Researcher: The target is a DUF493 domain-containing protein.

Target sequence: MSEENKNQEQKTEEFYIKLKEELNKVEEFPKDFTYKFILPTDNQKIAELKKVFDGARAQFQNRESKNGKYTSITAVIYALDADQVIHYYKKAGEIEGIIML

Starting minibinder sequence: QTAAERVADMMVDATGDESVKEKVKKAFEKGDKEEGIEDKINTIEEELFEIIKEEMKKFNAISMMVKLRKVLLELPEIVRNQ

This is the structural model for those sequences.
Amino acid sequence: MSEENKNQEQKTEEFYIKLKEELNKVEEFPKDFTYKFILPTDNQKIAELKKVFDGARAQFQNRESKNGKYTSITAVIYALDADQVIHYYKKAGEIEGIIML
Amino acid sequence: QTAAERVADMMVDATGDESVKEKVKKAFEKGDKEEGIEDKINTIEEELFEIIKEEMKKFNAISMMVKLRKVLLELPEIVRNQ
């Protein structure tokens, strides 16, 4: 594993450690948690994203941008804790071009 | 306070970047050209996506991510209630 890949993996893990701390400050789990995802409009990527949530019984609402360049996807899950929320962020983050909020 | 001003303030709070105020104002100007409320919301959101993409290049994003998520989730109601 290259030094650059090792440093990127460390930065990614540090990001999620800090995100967990922030989630635990502002959220009281369990609760309905809403993700907002923005993808280039691509049916395969949208299907990949929805597959990330197969185990979560997610409710989805999709909206394609007016110019057709992006698709906004809202995903709602009943999240048991911050770790579950982060699990889905990590898996969704593997999709090329995704913006996760 | 207008919807544009409210969203601009939220975006500045989320990003720490005062320069986004004018970008958000222009996003609302583009949205105001739309014939319907849903098209207005969609156009504004699309412009905000471009601002978000640019701002996320600049920073460690944790509190910004959480706050930007709130902006996007609240945008429809802010526009509808103006």
């Amino acid at each position: 594993m290259s030094e650059e890949n090792k440093n990127q993996e460390q930065k990614t893990e540090e990001f999620y450690i800090k995100l967990k701390e922030e989630l635990n400050k502002v959220e009281e789990f369990p609760k309905d948690f809403t993700y907002k995802f923005i993808l280039p409009t691509d049916n395969q990527k949208i299907a990949e994203l929805k597959k990330v949530f197969d185990g979560a019984r997610a409710q989805f609402q999709n909206r394609e941008s007016k110019n057709g360049k992006y698709t906004s996807i809202t995903a709602v899950i009943y999240a048991l804790d911050a770790d579950q929320v982060i699990h889905y962020y990590k898996k969704a983050g593997e999709i090329e071009g995704i913006i996760m909020l | 306070q207008t919807a544009a001003e409210r969203v601009a303030d939220m975006m500045v709070d989320a990003t720490g970047d005062e320069s986004v105020k004018e970008k958000v104002k222009k996003a609302f100007e583009k949205g105001d050209k739309e014939e319907g409320i849903e098209d207005k919301i969609n156009t504004i959101e699309e412009e905000l996506f471009e601002i978000i993409k640019e701002e996320m290049k600049k920073f460690n994003a944790i509190s910004m991510m959480v706050k930007l998520r709130k902006v996007l989730l609240e945008l429809p109601e802010i526009v509808r209630n103006q």

Modeller: Every structure and binding outcome discussed here is computed rather than measured.

Researcher: How does p.Arg69Ala, in helix 4 of the binder, compare with the start?

Modeller: It comes out far behind in the prediction. Arg69 lies against the target's Phe33 and Leu101 and hydrogen-bonds to the backbone of its Thr34. Alanine has neither the reach nor the side-chain donor for this, which may be why the mutant cannot be placed reliably on the target.

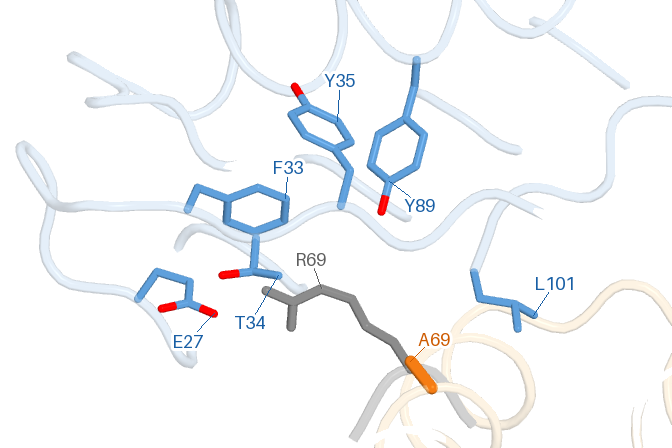
The change p.Arg69Ala, with the old side chain in gray, the new one in orange and target residues, including Phe33, Thr34 and Leu101, in blue. The close-ups each come from a single predicted structure, whose polar contacts are dashed; the description keeps to bonds found in a majority of the models.

Researcher: What about a larger replacement, p.Arg69Leu?

Modeller: That also ranks far lower than the start, again without a dependable binding position. Leucine offers more nonpolar surface, but it is shorter than arginine and its side chain cannot hydrogen-bond to target Thr34. The site seems to need length and a polar tip together, and Arg69 stays.

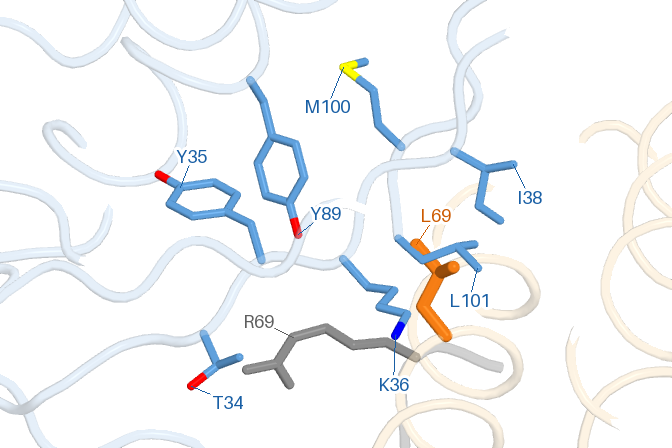
The p.Arg69Leu mutant laid onto the earlier design's pose, with target residues including Thr34, Lys36 and Leu101.

Researcher: In helix 3, what does p.Glu46Asp do?

Modeller: It ranks far higher and becomes the best design so far. Glu46 rests against target Ser65. Asp46 keeps that contact and adds a salt bridge to target Arg63, a hydrogen bond to the backbone of target Lys66, and another from its own backbone to target Tyr70. Binder Met65 also picks up target Met100. The charge is unchanged, so the shorter side chain probably sets the carboxylate where this loop and its neighbouring strands can use it.

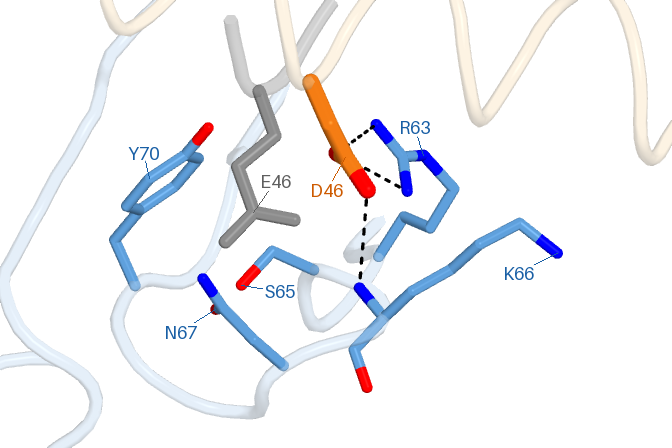
The change p.Glu46Asp beside target Arg63, Ser65, Lys66 and Tyr70.

Researcher: Keeping Asp46, how does p.Glu45Ala + p.Met65Thr fare?

Modeller: The pair falls far behind in the prediction. In helix 3, Glu45 forms salt bridges with target Lys36 and Arg63, whereas alanine only grazes Arg63. In helix 4, Met65 fits among target Leu19, Tyr89, Met100 and Leu101, and threonine retains just Leu101. Binder Leu72 also loses target Lys36. Charge pairing and hydrophobic packing go together here, so neither change can take the blame alone.

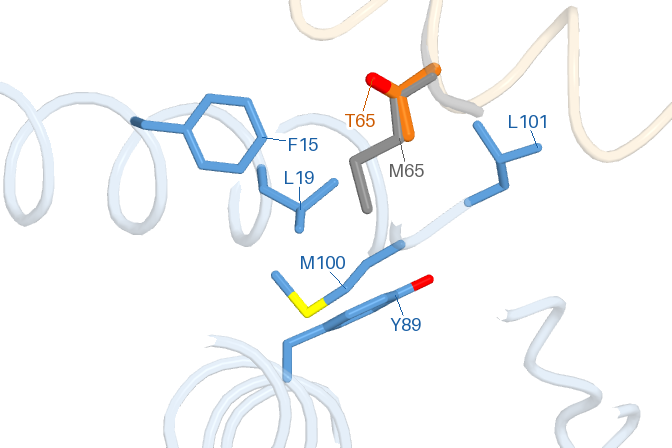
The change p.Met65Thr among target Phe15, Leu19, Tyr89, Met100 and Leu101.

Researcher: And a nonpolar side chain at binder position 46, p.Asp46Leu?

Modeller: It ranks lower than the best design so far. Leucine touches target Ile38 and Ser65, but the salt bridge and hydrogen bonds of Asp46 vanish. Nearby, binder Asn42 loses its hydrogen bond to target Arg63, while binder Glu45 gains one to target Ser72. The new contacts apparently do not make up for the polar network, so Asp46 is kept.

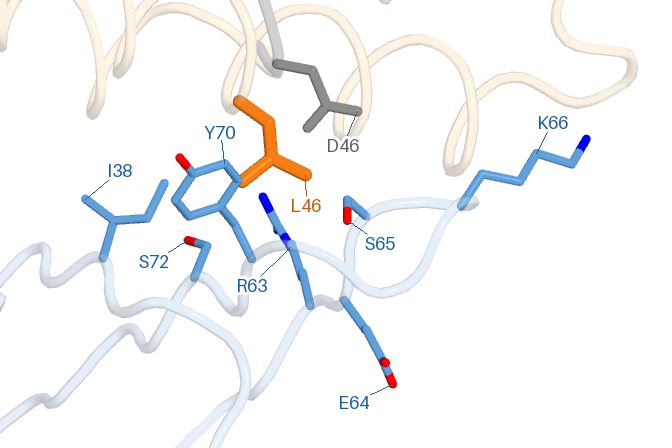
The change p.Asp46Leu with target residues including Ile38, Arg63, Ser65 and Tyr70.

Researcher: What happens with p.Phe49Leu + p.Met65Ile?

Modeller: This mutant comes out behind in the prediction. Phe49, in helix 3, sits against target Ile38, Tyr70 and Ser72, and leucine no longer reaches Ser72. Ile65 meets target Phe15 and Leu101 but gives up Leu19, Tyr89 and Met100. Both replacements are still hydrophobic, which suggests that shape and reach matter, though their effects cannot be separated.

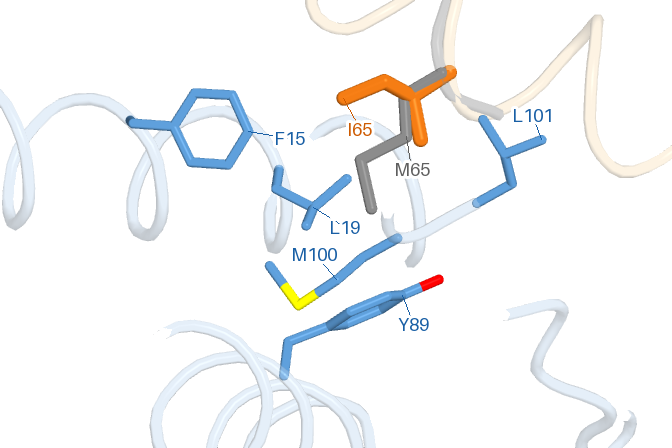
The change p.Met65Ile facing target Phe15, Leu19, Tyr89, Met100 and Leu101.

Researcher: How about an aromatic ring there, p.Met65Tyr, by itself?

Modeller: It ranks lower. Like isoleucine, tyrosine contacts target Phe15 and Leu101 while missing Leu19, Tyr89 and Met100, and binder Leu72 parts from target Lys36. Methionine's flexible, unbranched chain probably threads into a space that branched side chains and a rigid ring fit less well.

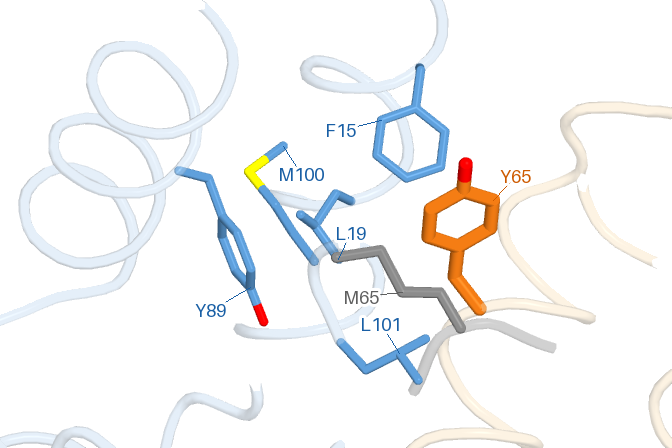
The change p.Met65Tyr near target Phe15, Leu19, Tyr89, Met100 and Leu101.

Researcher: Where does p.Asn42Trp + p.Phe49Val, both in helix 3, land?

Modeller: Behind the best design so far in the prediction. Asn42 touches target Arg63 and hydrogen-bonds to it. Tryptophan loses that bond, lying instead along target Arg63, Ser65 and Lys66 and bonding to the backbone of Glu64. Val49 keeps target Ile38 and Tyr70 but not Ser72. Either loss could contribute, and this mutant does not tell them apart.

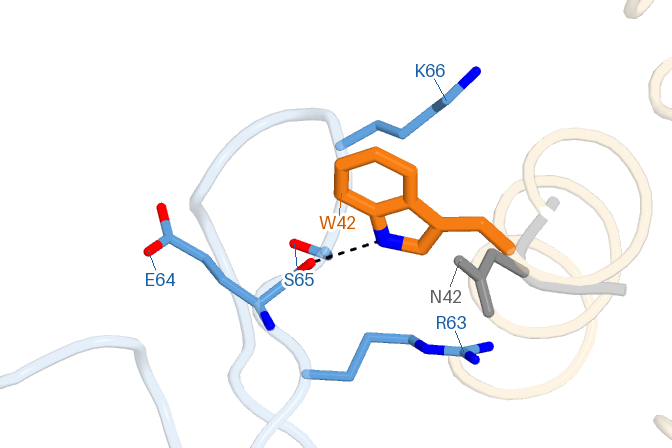
The change p.Asn42Trp alongside target Arg63, Glu64, Ser65 and Lys66.

Researcher: Back in helix 4, what is the result of p.Leu73Arg?

Modeller: The prediction puts it far behind. Leu73 leans on target Thr34, while arginine finds no lasting partner. Binder Met56 also loses target Leu101, and binder Leu72 loses target Lys36. A positive charge near that lysine may be unfavourable, on top of the missing nonpolar contact.

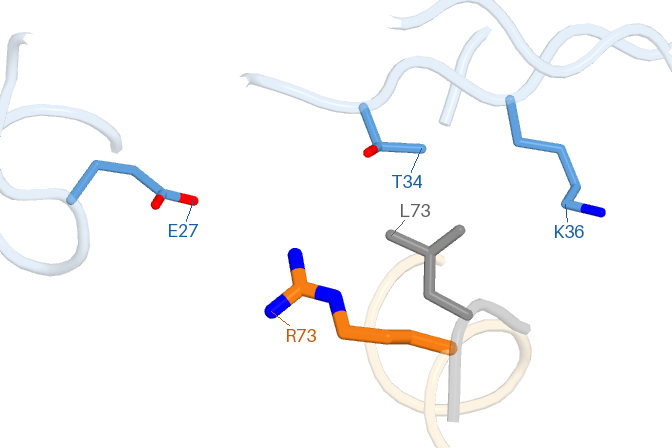
The change p.Leu73Arg with target Glu27, Thr34 and Lys36.

Researcher: What does p.Asn42Trp do when binder Phe49 is left in place?

Modeller: On its own it still ranks lower. Tryptophan contacts target Arg63 and Lys66 and bonds to the backbone of Glu64. However, Asn42's hydrogen bond to target Arg63 is gone, as is the salt bridge from binder Asp46 to that arginine. The bulky ring seems to disturb a polar arrangement that the small amide supports.

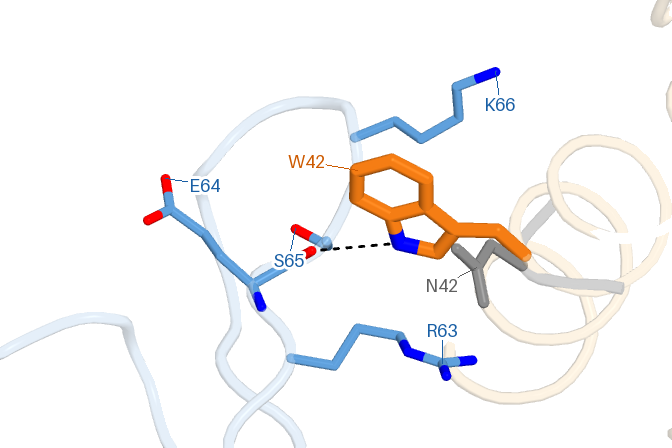
The single change p.Asn42Trp beside target Arg63, Glu64, Ser65 and Lys66.

Researcher: And p.Leu68Lys, in helix 4?

Modeller: It ranks far lower, and its placement on the target is uncertain. Leu68 only brushes target Leu101, so direct contacts do not explain a drop this large. Lysine might bring a charge into nonpolar surroundings or unsettle the binder's own helix packing, but that is conjecture.

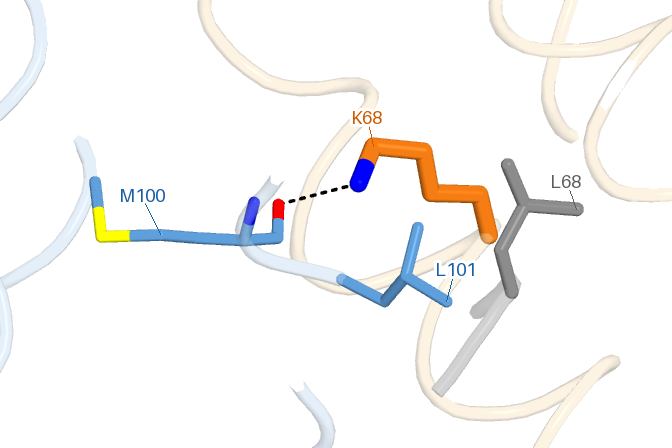
The change p.Leu68Lys near target Met100 and Leu101.

Researcher: How does p.Glu34Val + p.Met56Tyr compare?

Modeller: It comes out behind in the prediction. Binder position 34, in a loop, makes only marginal contact with target Lys66 as either residue. Met56, in helix 3, covers target Ile99 and Leu101. Tyrosine keeps Ile99 but trades Leu101 for a hydrogen bond to the backbone of target Met100, and binder Leu72 loses target Lys36. The cost could lie in that packing or in removing a negative charge near Lys66.

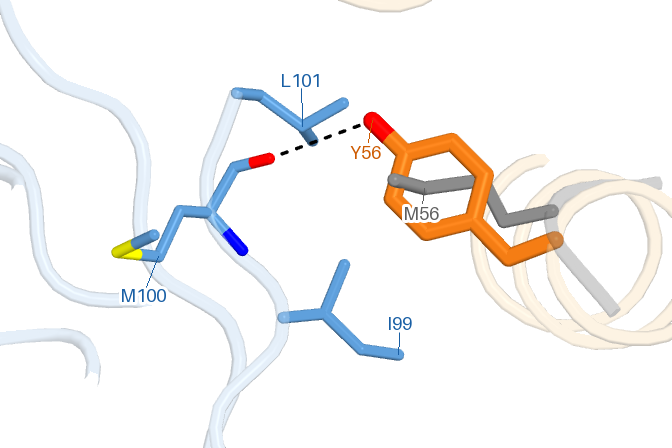
The change p.Met56Tyr with target Ile99, Met100 and Leu101.

Researcher: What about swapping isomers in helix 4, p.Leu72Ile?

Modeller: That ranks higher, and Ile72 joins Asp46 in the best design so far. Leucine contacts target Lys36, and isoleucine reaches both Lys36 and Leu101. Branching closer to the backbone may suit this spot. The contacts are only a partial explanation, since binder Met56 loses target Ile99 and Leu101, and binder Met65 loses target Met100.

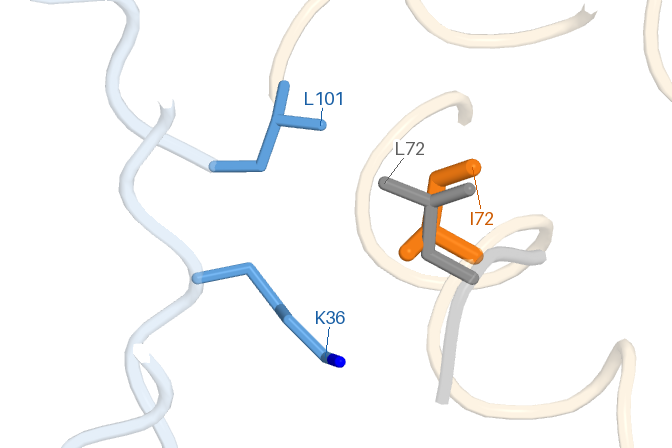
The change p.Leu72Ile beside target Lys36 and Leu101.

Researcher: Building on that, what comes of p.Phe49Trp + p.Ile62Ala?

Modeller: This mutant comes out far ahead in the prediction, and both changes are carried forward. Beforehand, Phe49 contacts target Ile38 and Ser72. Tryptophan leaves Ser72 and spreads across target Lys36, Phe37, Ile38, Tyr70, Ile99 and Leu101. In helix 4, Ala62 keeps isoleucine's contacts with target Phe15, Lys18 and Leu19 but not Glu22, which binder Ser63 now meets. Binder Met65 regains target Met100 and binder Leu68 settles against target Leu101, although binder Glu45 loses its salt bridge to target Lys36.

The broad indole plausibly covers the target's strands better, while alanine may let the helices sit closer. Neither change appears alone, so the credit belongs to the pair.

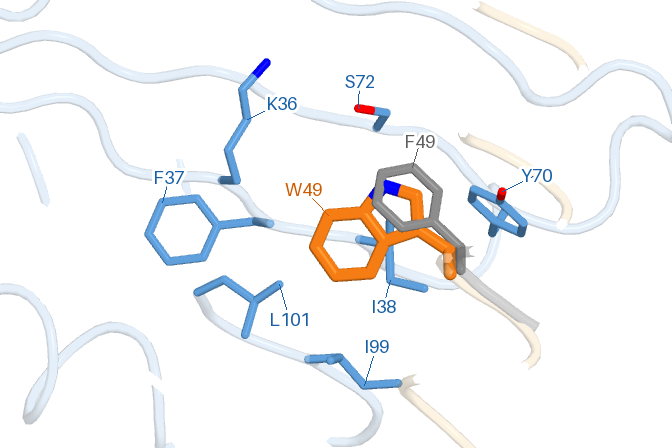
The change p.Phe49Trp among target Lys36, Phe37, Ile38, Tyr70, Ser72, Ile99 and Leu101.

Researcher: In the loop before helix 4, what does p.Asn60Phe do?

Modeller: It ranks about level with the best design so far, so Asn60 stays. Either side chain contacts target Phe15. Binder Met56 regains target Ile99, while binder Ile52 and Ile72 lose target Leu101. The ring may add little, or those shifts may offset it.

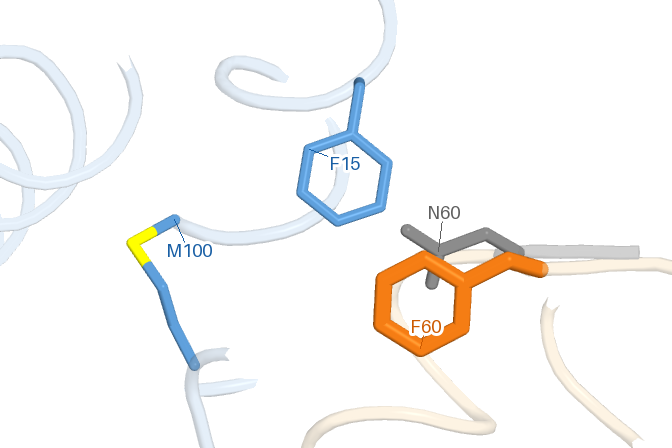
The change p.Asn60Phe with target Phe15 and Met100.

Researcher: And p.Ala61Tyr, in the same loop?

Modeller: The ranking is essentially unchanged, and Ala61 is kept. Alanine and tyrosine both just skim target Phe15, so the added ring apparently finds nothing more to engage.

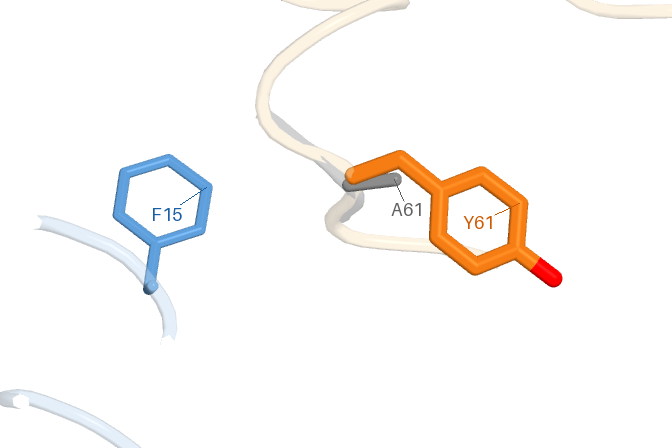
The change p.Ala61Tyr near target Phe15.

Researcher: Which design is best overall?

Modeller: The one carrying p.Glu46Asp + p.Phe49Trp + p.Ile62Ala + p.Leu72Ile. It ranks far higher than the start, and its interface is predicted with confidence.

Its sequence is: QTAAERVADMMVDATGDESVKEKVKKAFEKGDKEEGIEDKINTIEDELWEIIKEEMKKFNAASMMVKLRKVILELPEIVRNQ

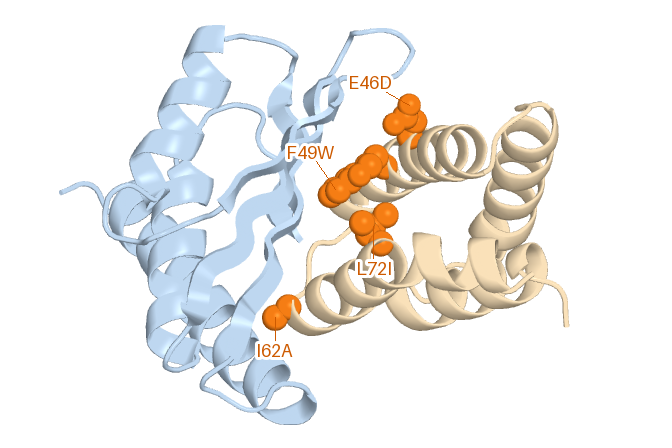
The whole final complex, with the target in pale blue, the binder in pale orange and side chains that differ from the start as orange spheres.

Researcher: So what does this target want from a binder?

Modeller: The predictions favour a compact polar cluster beside a broad hydrophobic patch. On binder helix 3, Asn42, Glu45 and Asp46 engage target Arg63, and the short aspartate also bonds to target Lys66 and Tyr70. Binder Trp49 spans the target's strands and is favoured together with a small Ala62 facing the target's helix.

On binder helix 4, the preference is for flexible Met65 reaching target Leu19 and Tyr89, and for aliphatic Leu68, Ile72 and Leu73 along target Leu101, Lys36 and Thr34. Binder Arg69 supplies length and a polar tip, bonding to the backbone of target Thr34 and, in the final design, pairing with target Glu27.

On the binder, the predictions argue against short nonpolar replacements for Arg69, positive charges at 68 or 73, leucine at 46, tryptophan at 42 and tyrosine at 65. Aromatic rings at loop positions 60 and 61 are tolerated but bring no predicted gain in binding.